# Designing a minibinder against a DUF3006 protein

The target was a DUF3006 domain-containing protein from Acidobacteriota.

Target sequence: MKPPASTKLVIDRIEGDLAVLVLYEDDGVKFDLPLRYLPDGVREGDHLVMSFREDEASRESEQKRIDDLLKDLKSR

Starting binder: SRNRVKEFRVPLPLVDEDEEARIRAFKRYSERGAGGFDLEIDPEEVVREILEEFGPEDPEEGIEYAMEVLEDLKENYFYPIVIVEVLN

The predicted pose of the binder on its target:
């Protein structure tokens, strides 16, 4: 398994249940993310690292779950 | 250390593999649709909600729509684990 590359973000502000995240290297890139997708206790100004991990087994497992659901739906 | 890390799975459109491209795809995904708030997709829950919306009155139409959504998720998305870590 390769170590994932990562992207640095900053919590610009928190509005209700949403955090506004800003790309550290380009403050023109912003997007909202619900707080439930962030670690508990984050605050405005916190720096975050976001990365993505894949593996073939996880993808295949998810696709098998979908195939099973399709079979069930087709039998109705 | 666990209290400073959050992990979740999200279906992202198939895109190039570098992390910056995935952040941009993640941004587009989070902004898509009404609200864009529910990033974790459980296919079983999606099917259940579709069938409930159509109910007994339109069971065949609900099944067809659920199958269409599932085929799209299967063929046009991949399912990374997104890892968010707070830096000190």

All structures and binding effects described here were computed rather than measured.

## The target's long helix and the paired strands

The first mutant changed the binder's F to R at position 8, L to K at position 51 and M to R at position 67, and it was predicted to bind worse than the starting design. Binder R8 kept contact with target Y37 and added a hydrogen bond to the backbone of target R36, while position 51 stayed peripheral. Binder M67 had lain against target L70, L73 and K74, but arginine reached only L70. Lost nonpolar contact may have mattered, although no mutation was tested alone. The starting design remained the incumbent, the best so far.

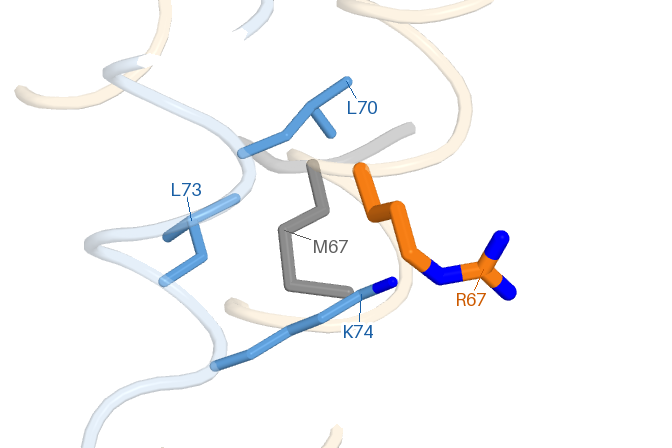
M to R at position 67 beside target L70, L73 and K74, with the old side chain gray, the new one orange and target residues blue. Only one of the repeated predictions is pictured each time, with dashes for its possible hydrogen bonds; some don't hold up in repeat predictions, and the text doesn't count them.

With R to F at position 22, I to V at position 63 and V to F at position 86, predicted binding was impaired. Binder position 22 lost its salt bridge to target E54, and the shorter V63 no longer reached target R76. Binder F86 added target D46 to its neighbors P39 and L48, but the combination was dropped.

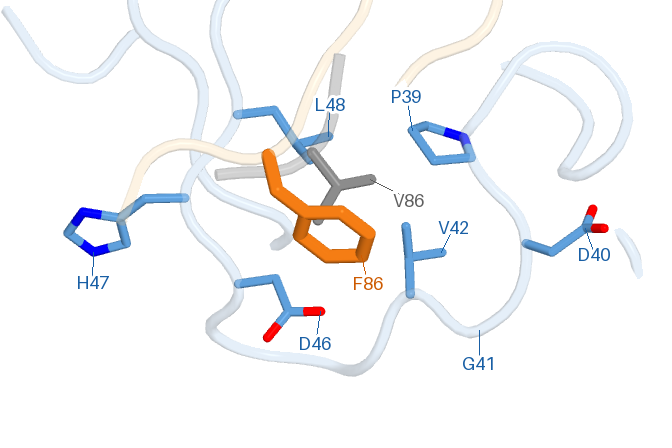
V to F at position 86, near target P39, D46 and L48.

Introduced into the incumbent, P to Y at position 80 produced a predicted gain in binding. This position lies in the binder's second strand, which pairs with a target strand. Proline had touched only target F52, whereas tyrosine extended across F52, R53 and E54. Its broad ring probably covered that surface better, despite the loss of salt bridges to target R53 and E54 from elsewhere in the binder. This mutant became the incumbent.

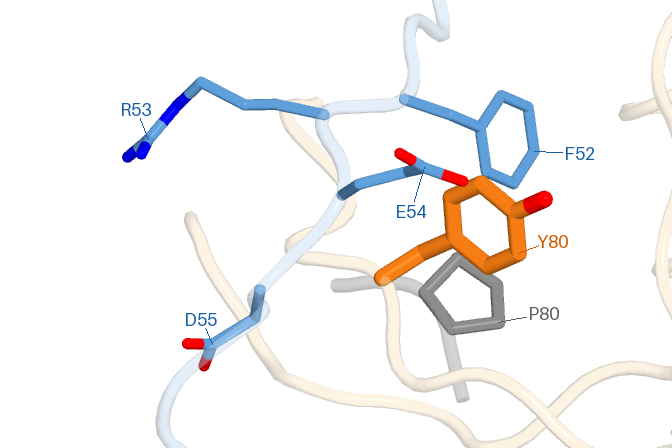
P to Y at position 80, beside target F52, R53 and E54.

In the model, I to V at position 81 appeared to leave the binder no better or worse at binding. Both residues hydrogen-bonded to target R53 through the backbone and touched target D55, and valine also contacted the body of R53. Both are beta-branched, which suits a strand. The incumbent kept isoleucine.

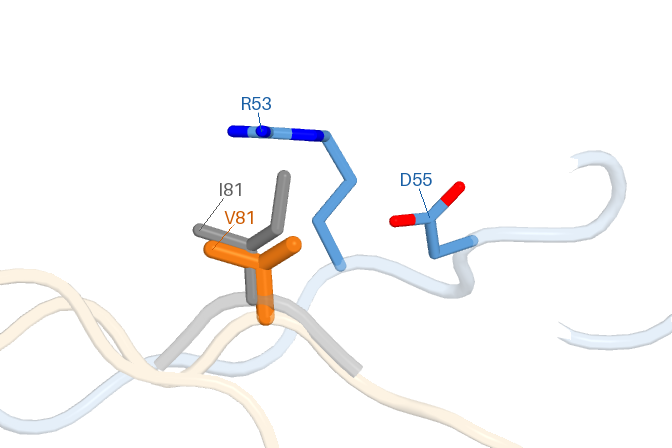
I to V at position 81, with target R53 and D55.

The mutant with E to V at position 44, Y to E at position 77 and F to Q at position 78 probably bound worse, by prediction. Binder position 44 still met target L69, and position 77 remained marginal. Binder F78 had rested against target R59, while glutamine hydrogen-bonded to target E54 instead. A ring can lie favorably along an arginine, so that exchange may have been costly. None of these mutations was kept.

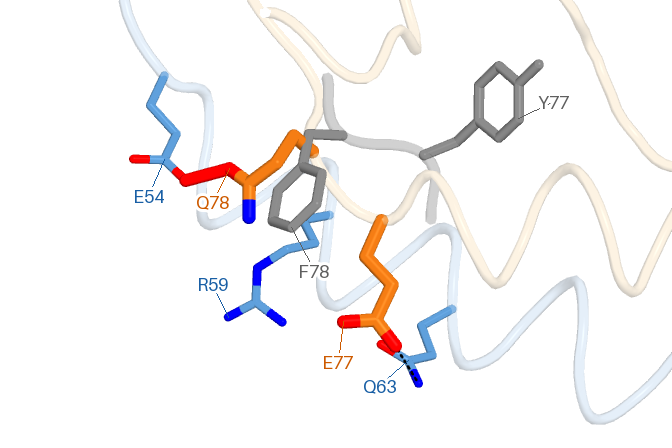
F to Q at position 78 and Y to E at position 77, near target E54, R59 and Q63.

## The hydrophobic patch and its surroundings

Predicted binding was essentially unchanged by I to M at position 23. From the binder's first helix, both side chains contacted target T7, F31, M50 and F52. This largely hydrophobic patch seemed to accept a branched or a flexible nonpolar residue equally well. Isoleucine stayed.

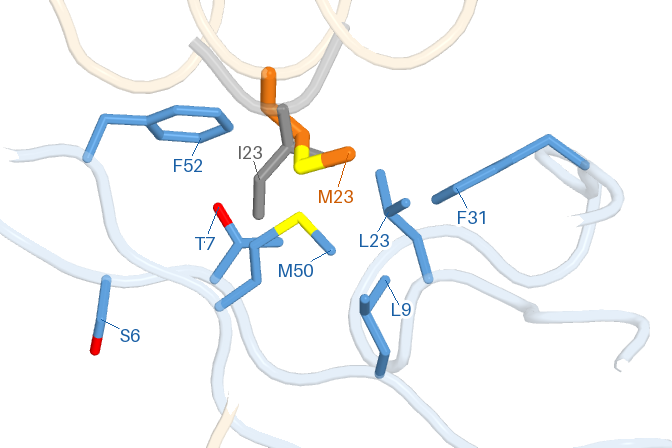
I to M at position 23, among target T7, F31, M50 and F52.

Together, F to M at position 8, F to W at position 26 and L to P at position 51 produced a predicted loss in binding. Binder M8 still touched target Y37, and W26 retained the contacts with target F31, L33, M50 and F52. Binder P51 lost a faint contact with the target's long helix. Proline can distort a helix, here the binder's second, but its effect was not separated from the others. The incumbent stood.

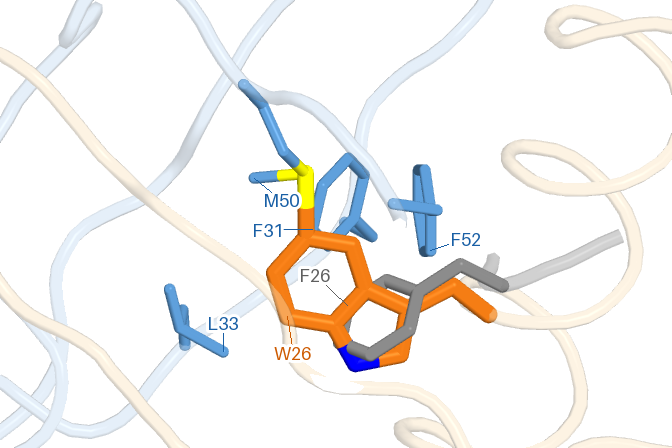
F to W at position 26, with target F31, L33, M50 and F52.

In the model, Y to F at position 29, L to I at position 73 and V to L at position 86 appeared to leave the binder better at binding. Position 29 had no stable target contact either way. Binder I73 settled against target I66, which leucine had only grazed, and binder L86 kept the contacts with target P39, D46 and L48. A closer nonpolar fit is a plausible reason, though no single mutation can take the credit. All three were carried into the new incumbent.

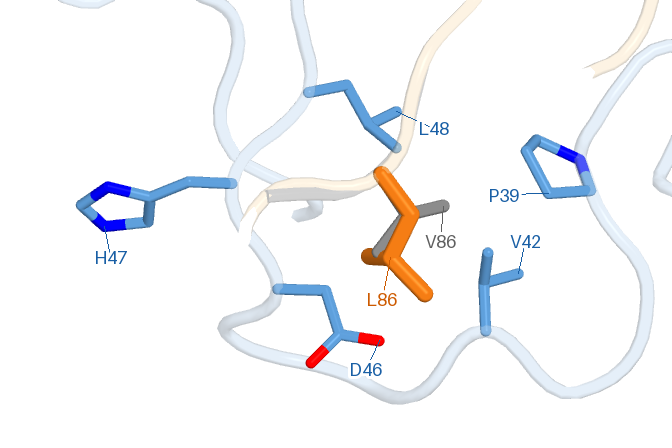
V to L at position 86, near target P39, V42, D46 and L48.

## The binder's second strand and third helix

The mutant with R to N at position 32, F to S at position 78 and Y to I at position 80 was predicted to bind far worse. Binder position 32 stayed clear of the target. The small S78 scarcely reached target R59, and I80 kept target F52 and E54 but lost R53. Stripping aromatic rings from this strand probably left the target's surface poorly covered, and the mutant was discarded.

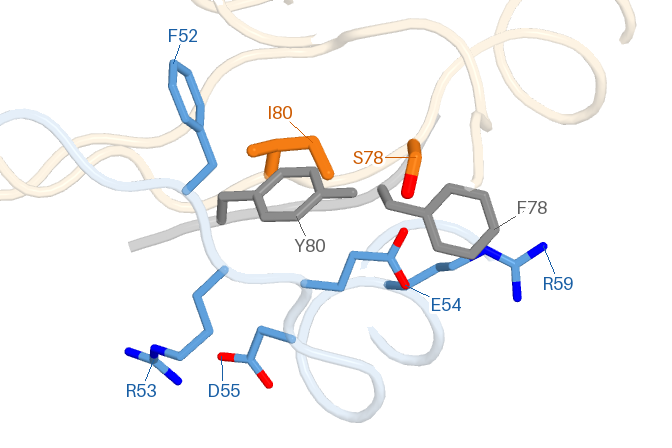
Y to I at position 80 and F to S at position 78, with target F52, R53, E54 and R59.

When I to V at position 81 was tried on the current incumbent, predicted binding was impaired. The backbone hydrogen bond to target R53 and the contacts with R53 and D55 all persisted, so they did not explain the loss. A mutation that was neutral in one background need not be neutral in another. Isoleucine was retained.

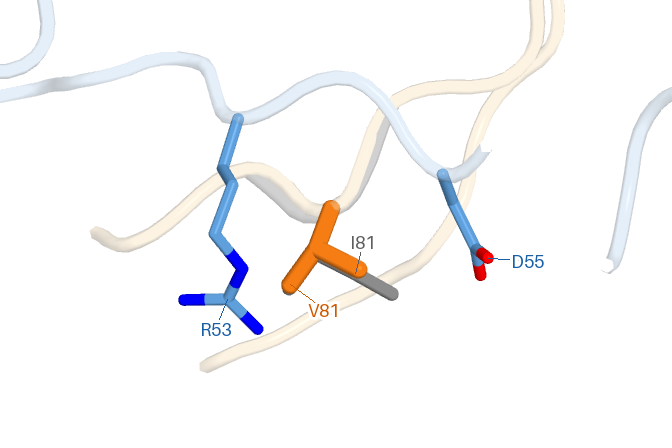
I to V at position 81, beside target R53 and D55.

Introduced into the incumbent, M to E at position 67 produced no net change in predicted binding. From the binder's third helix, glutamate touched target L70, L73 and K74, as methionine had. Its methylene groups could presumably supply enough nonpolar surface, with its charge tolerated near the lysine. The mutation was not adopted.

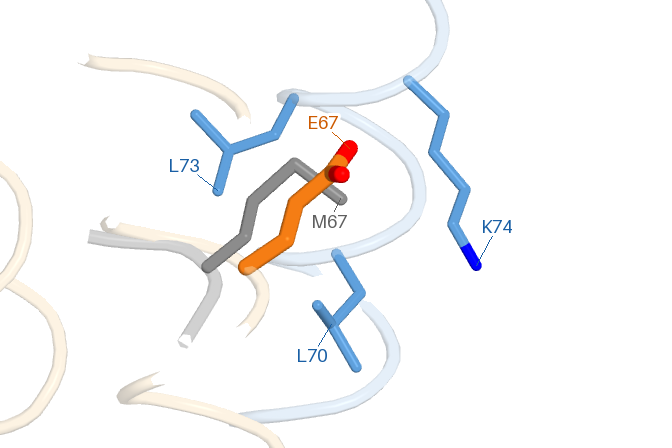
M to E at position 67, with target L70, L73 and K74.

In the model, Y to I at position 80, now on its own, appeared to leave the binder far worse at binding. Isoleucine again missed target R53, and binder I23 lost contact with target M50. This mutation was therefore sufficient for a large loss. Since proline had also done worse than tyrosine, the site probably rewarded a long, flat side chain over a compact nonpolar one. Tyrosine stayed.

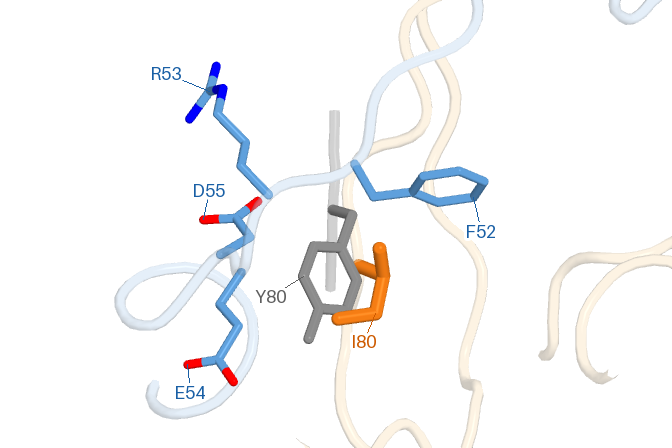
Y to I at position 80, beside target F52, R53 and E54.

## The binder's first helix, loops and strand edge

The mutant with G to P at position 36 probably bound worse, according to the prediction. Neither residue made a lasting target contact from this binder loop, but binder E20 and I23 lost contact with target L23 and M50, respectively. Proline may have denied the loop a conformation open to glycine, shifting the nearby helix. Glycine was kept.

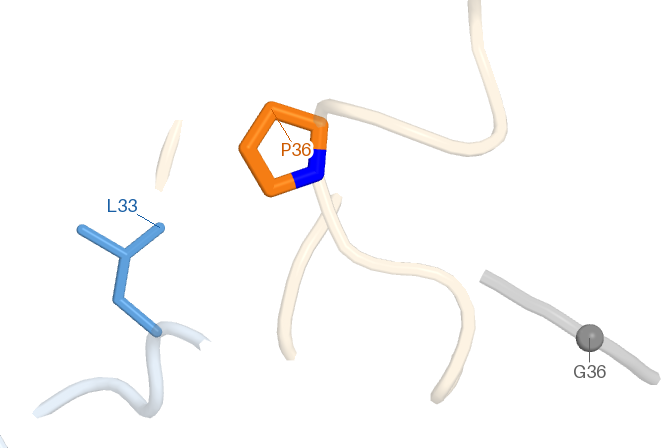
G to P at position 36 near target L33, with the old binder laid onto the new pose.

Predicted binding was also impaired by A to I at position 25. Neither side chain engaged the target from the binder's first helix, and the contacts offered no explanation. The bulkier, beta-branched residue may have fitted the binder's own fold less well. Alanine remained.

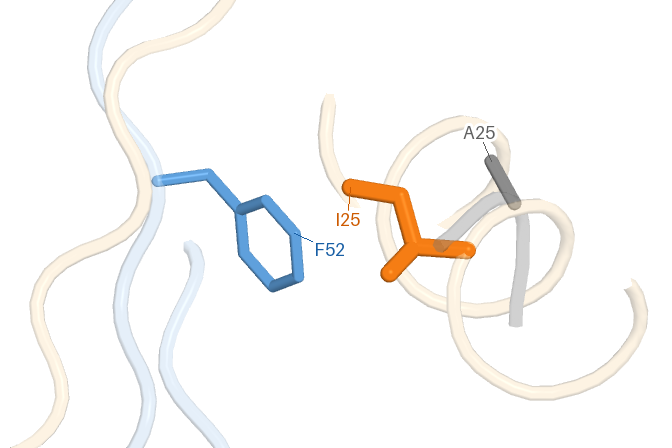
A to I at position 25, shown with target F52.

Placed in the incumbent, I to E at position 83 produced no net change in predicted binding. Both residues hydrogen-bonded to target S51 through the backbone, which likely explains why side-chain chemistry mattered little. A salt bridge appeared between binder E7 and target R53 without evident benefit, and the incumbent stood.

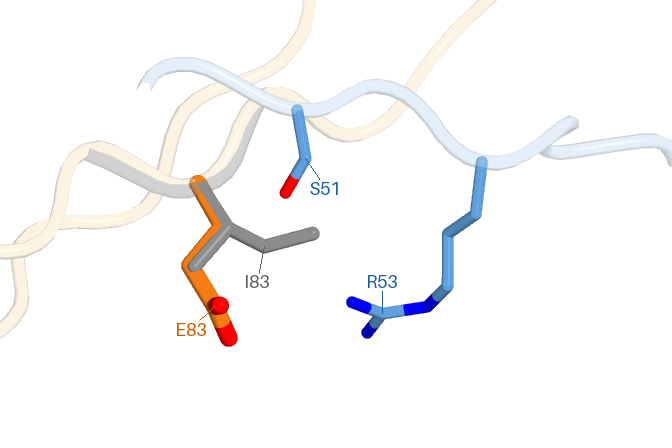
I to E at position 83, with target S51 and R53.

In the model, F to L at position 26 appeared to leave the binder worse at binding. Phenylalanine had spanned target F31, L33, M50 and F52, but leucine reached only M50 and F52. In this background the smaller side chain apparently underfilled the patch, and it was not kept.

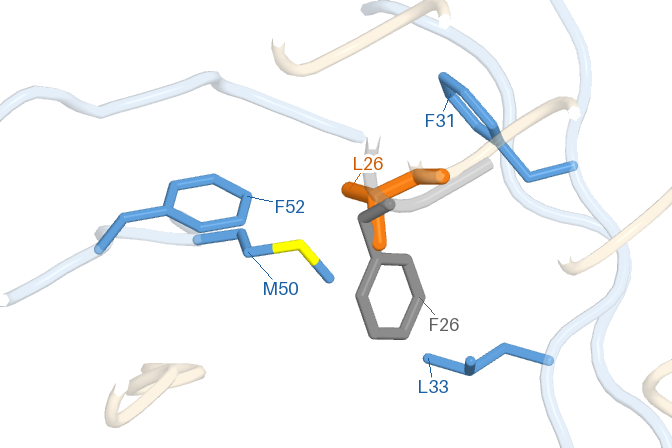
F to L at position 26, among target F31, L33, M50 and F52.

The mutant with L to K at position 14, M to E at position 67 and I to V at position 81 was expected to bind worse. Binder K14 only brushed target E54, and binder E67 no longer reached target K74. Binder V81 kept its backbone bond to target R53 but lost its other contacts with R53 and D55. Valine alone had already hurt this incumbent, so it may have contributed. The set was dropped.

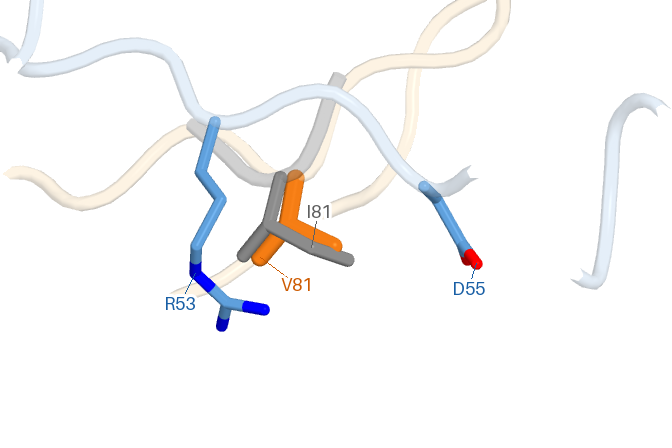
I to V at position 81, shown with target R53 and D55.

With E to D at position 19, F to L at position 26 and R to E at position 28, predicted binding was about unchanged. Binder D19 kept the hydrogen bond to the backbone of target F52 and traded contact with target T7 for contact with F52. Binder L26 touched only target F31 and M50, while position 28 stayed off the interface. Binder I23 and L86 newly reached target L9 and V42, respectively. Such adjustments may have offset the leucine's cost, but the source of compensation was not isolated. The incumbent was retained.

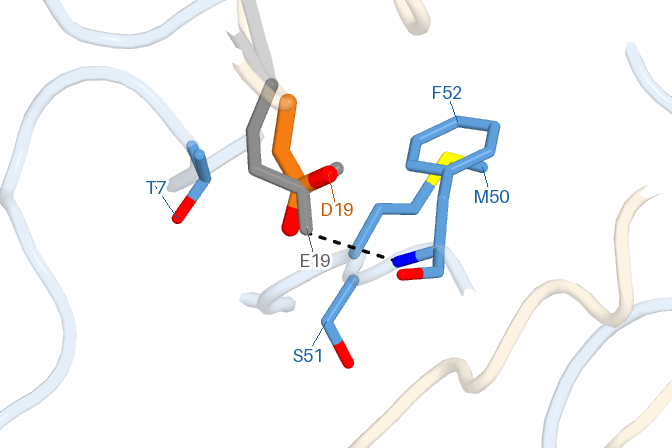
E to D at position 19, with target T7, S51 and F52.

Introduced together, R to K at position 4, F to Q at position 26 and F to N at position 78 produced a predicted loss in binding. Binder position 4 remained at the fringe of target P39. Binder Q26 touched only target F31, and N78 merely grazed target E54 and R59. Replacing rings with polar amides probably sacrificed useful packing, and the incumbent stood.

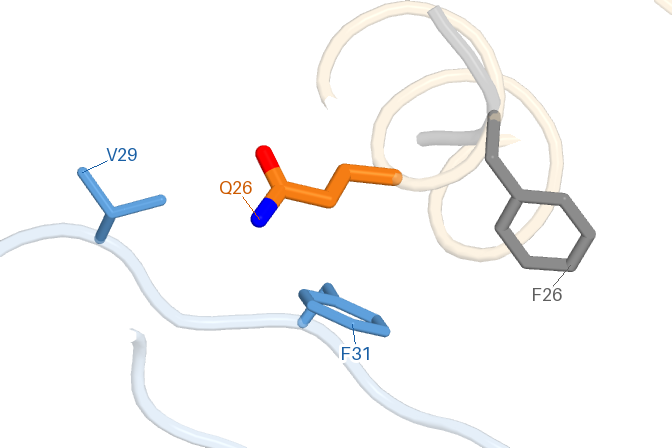
F to Q at position 26 near target V29 and F31, with the old binder laid onto the new pose.

## The interface as a whole

The best design carried Y to F at position 29, L to I at position 73, P to Y at position 80 and V to L at position 86. It was predicted to bind far better than the start, with a confidently modelled interface.

Final binder: SRNRVKEFRVPLPLVDEDEEARIRAFKRFSERGAGGFDLEIDPEEVVREILEEFGPEDPEEGIEYAMEVLEDIKENYFYYIVIVELLN

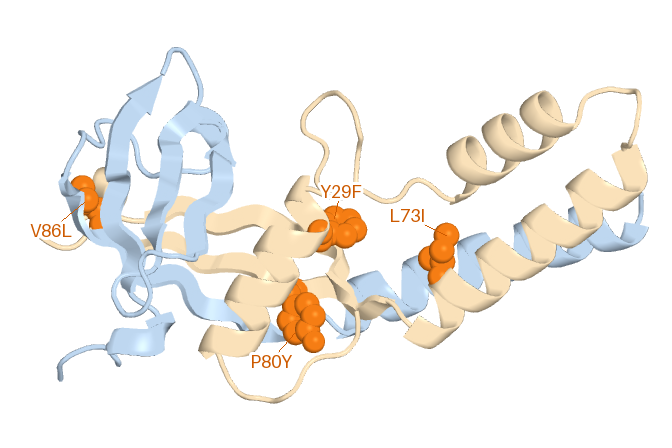
The final complex, with the target pale blue, the binder pale orange and side chains that differ from the start as orange spheres.

The predictions favored a binder strand paired through its backbone with target H47, V49, S51, R53 and D55. Along it, the clearest preference was for tyrosine at binder position 80, across target F52 to E54. Isoleucine was the safer choice at position 81, whereas position 83 tolerated a charge. An aromatic residue at position 78, against target R59, had support only from combined mutations.

The target's patch of F31, L33, M50 and F52 was best served by phenylalanine at binder position 26 and isoleucine or methionine at position 23. Against the target's long helix, from I66 to L73, the favored design placed nonpolar binder residues at positions 63, 67, 70 and 73, although glutamate was tolerated at 67. Binder L86 supplied nonpolar contact with target P39 and L48.

The predictions argued against compact side chains at binder position 80 and, less firmly, against polar replacements for the rings at 26 and 78. They also disfavored proline at 36 and isoleucine at 25, even though neither position made steady contact with the target.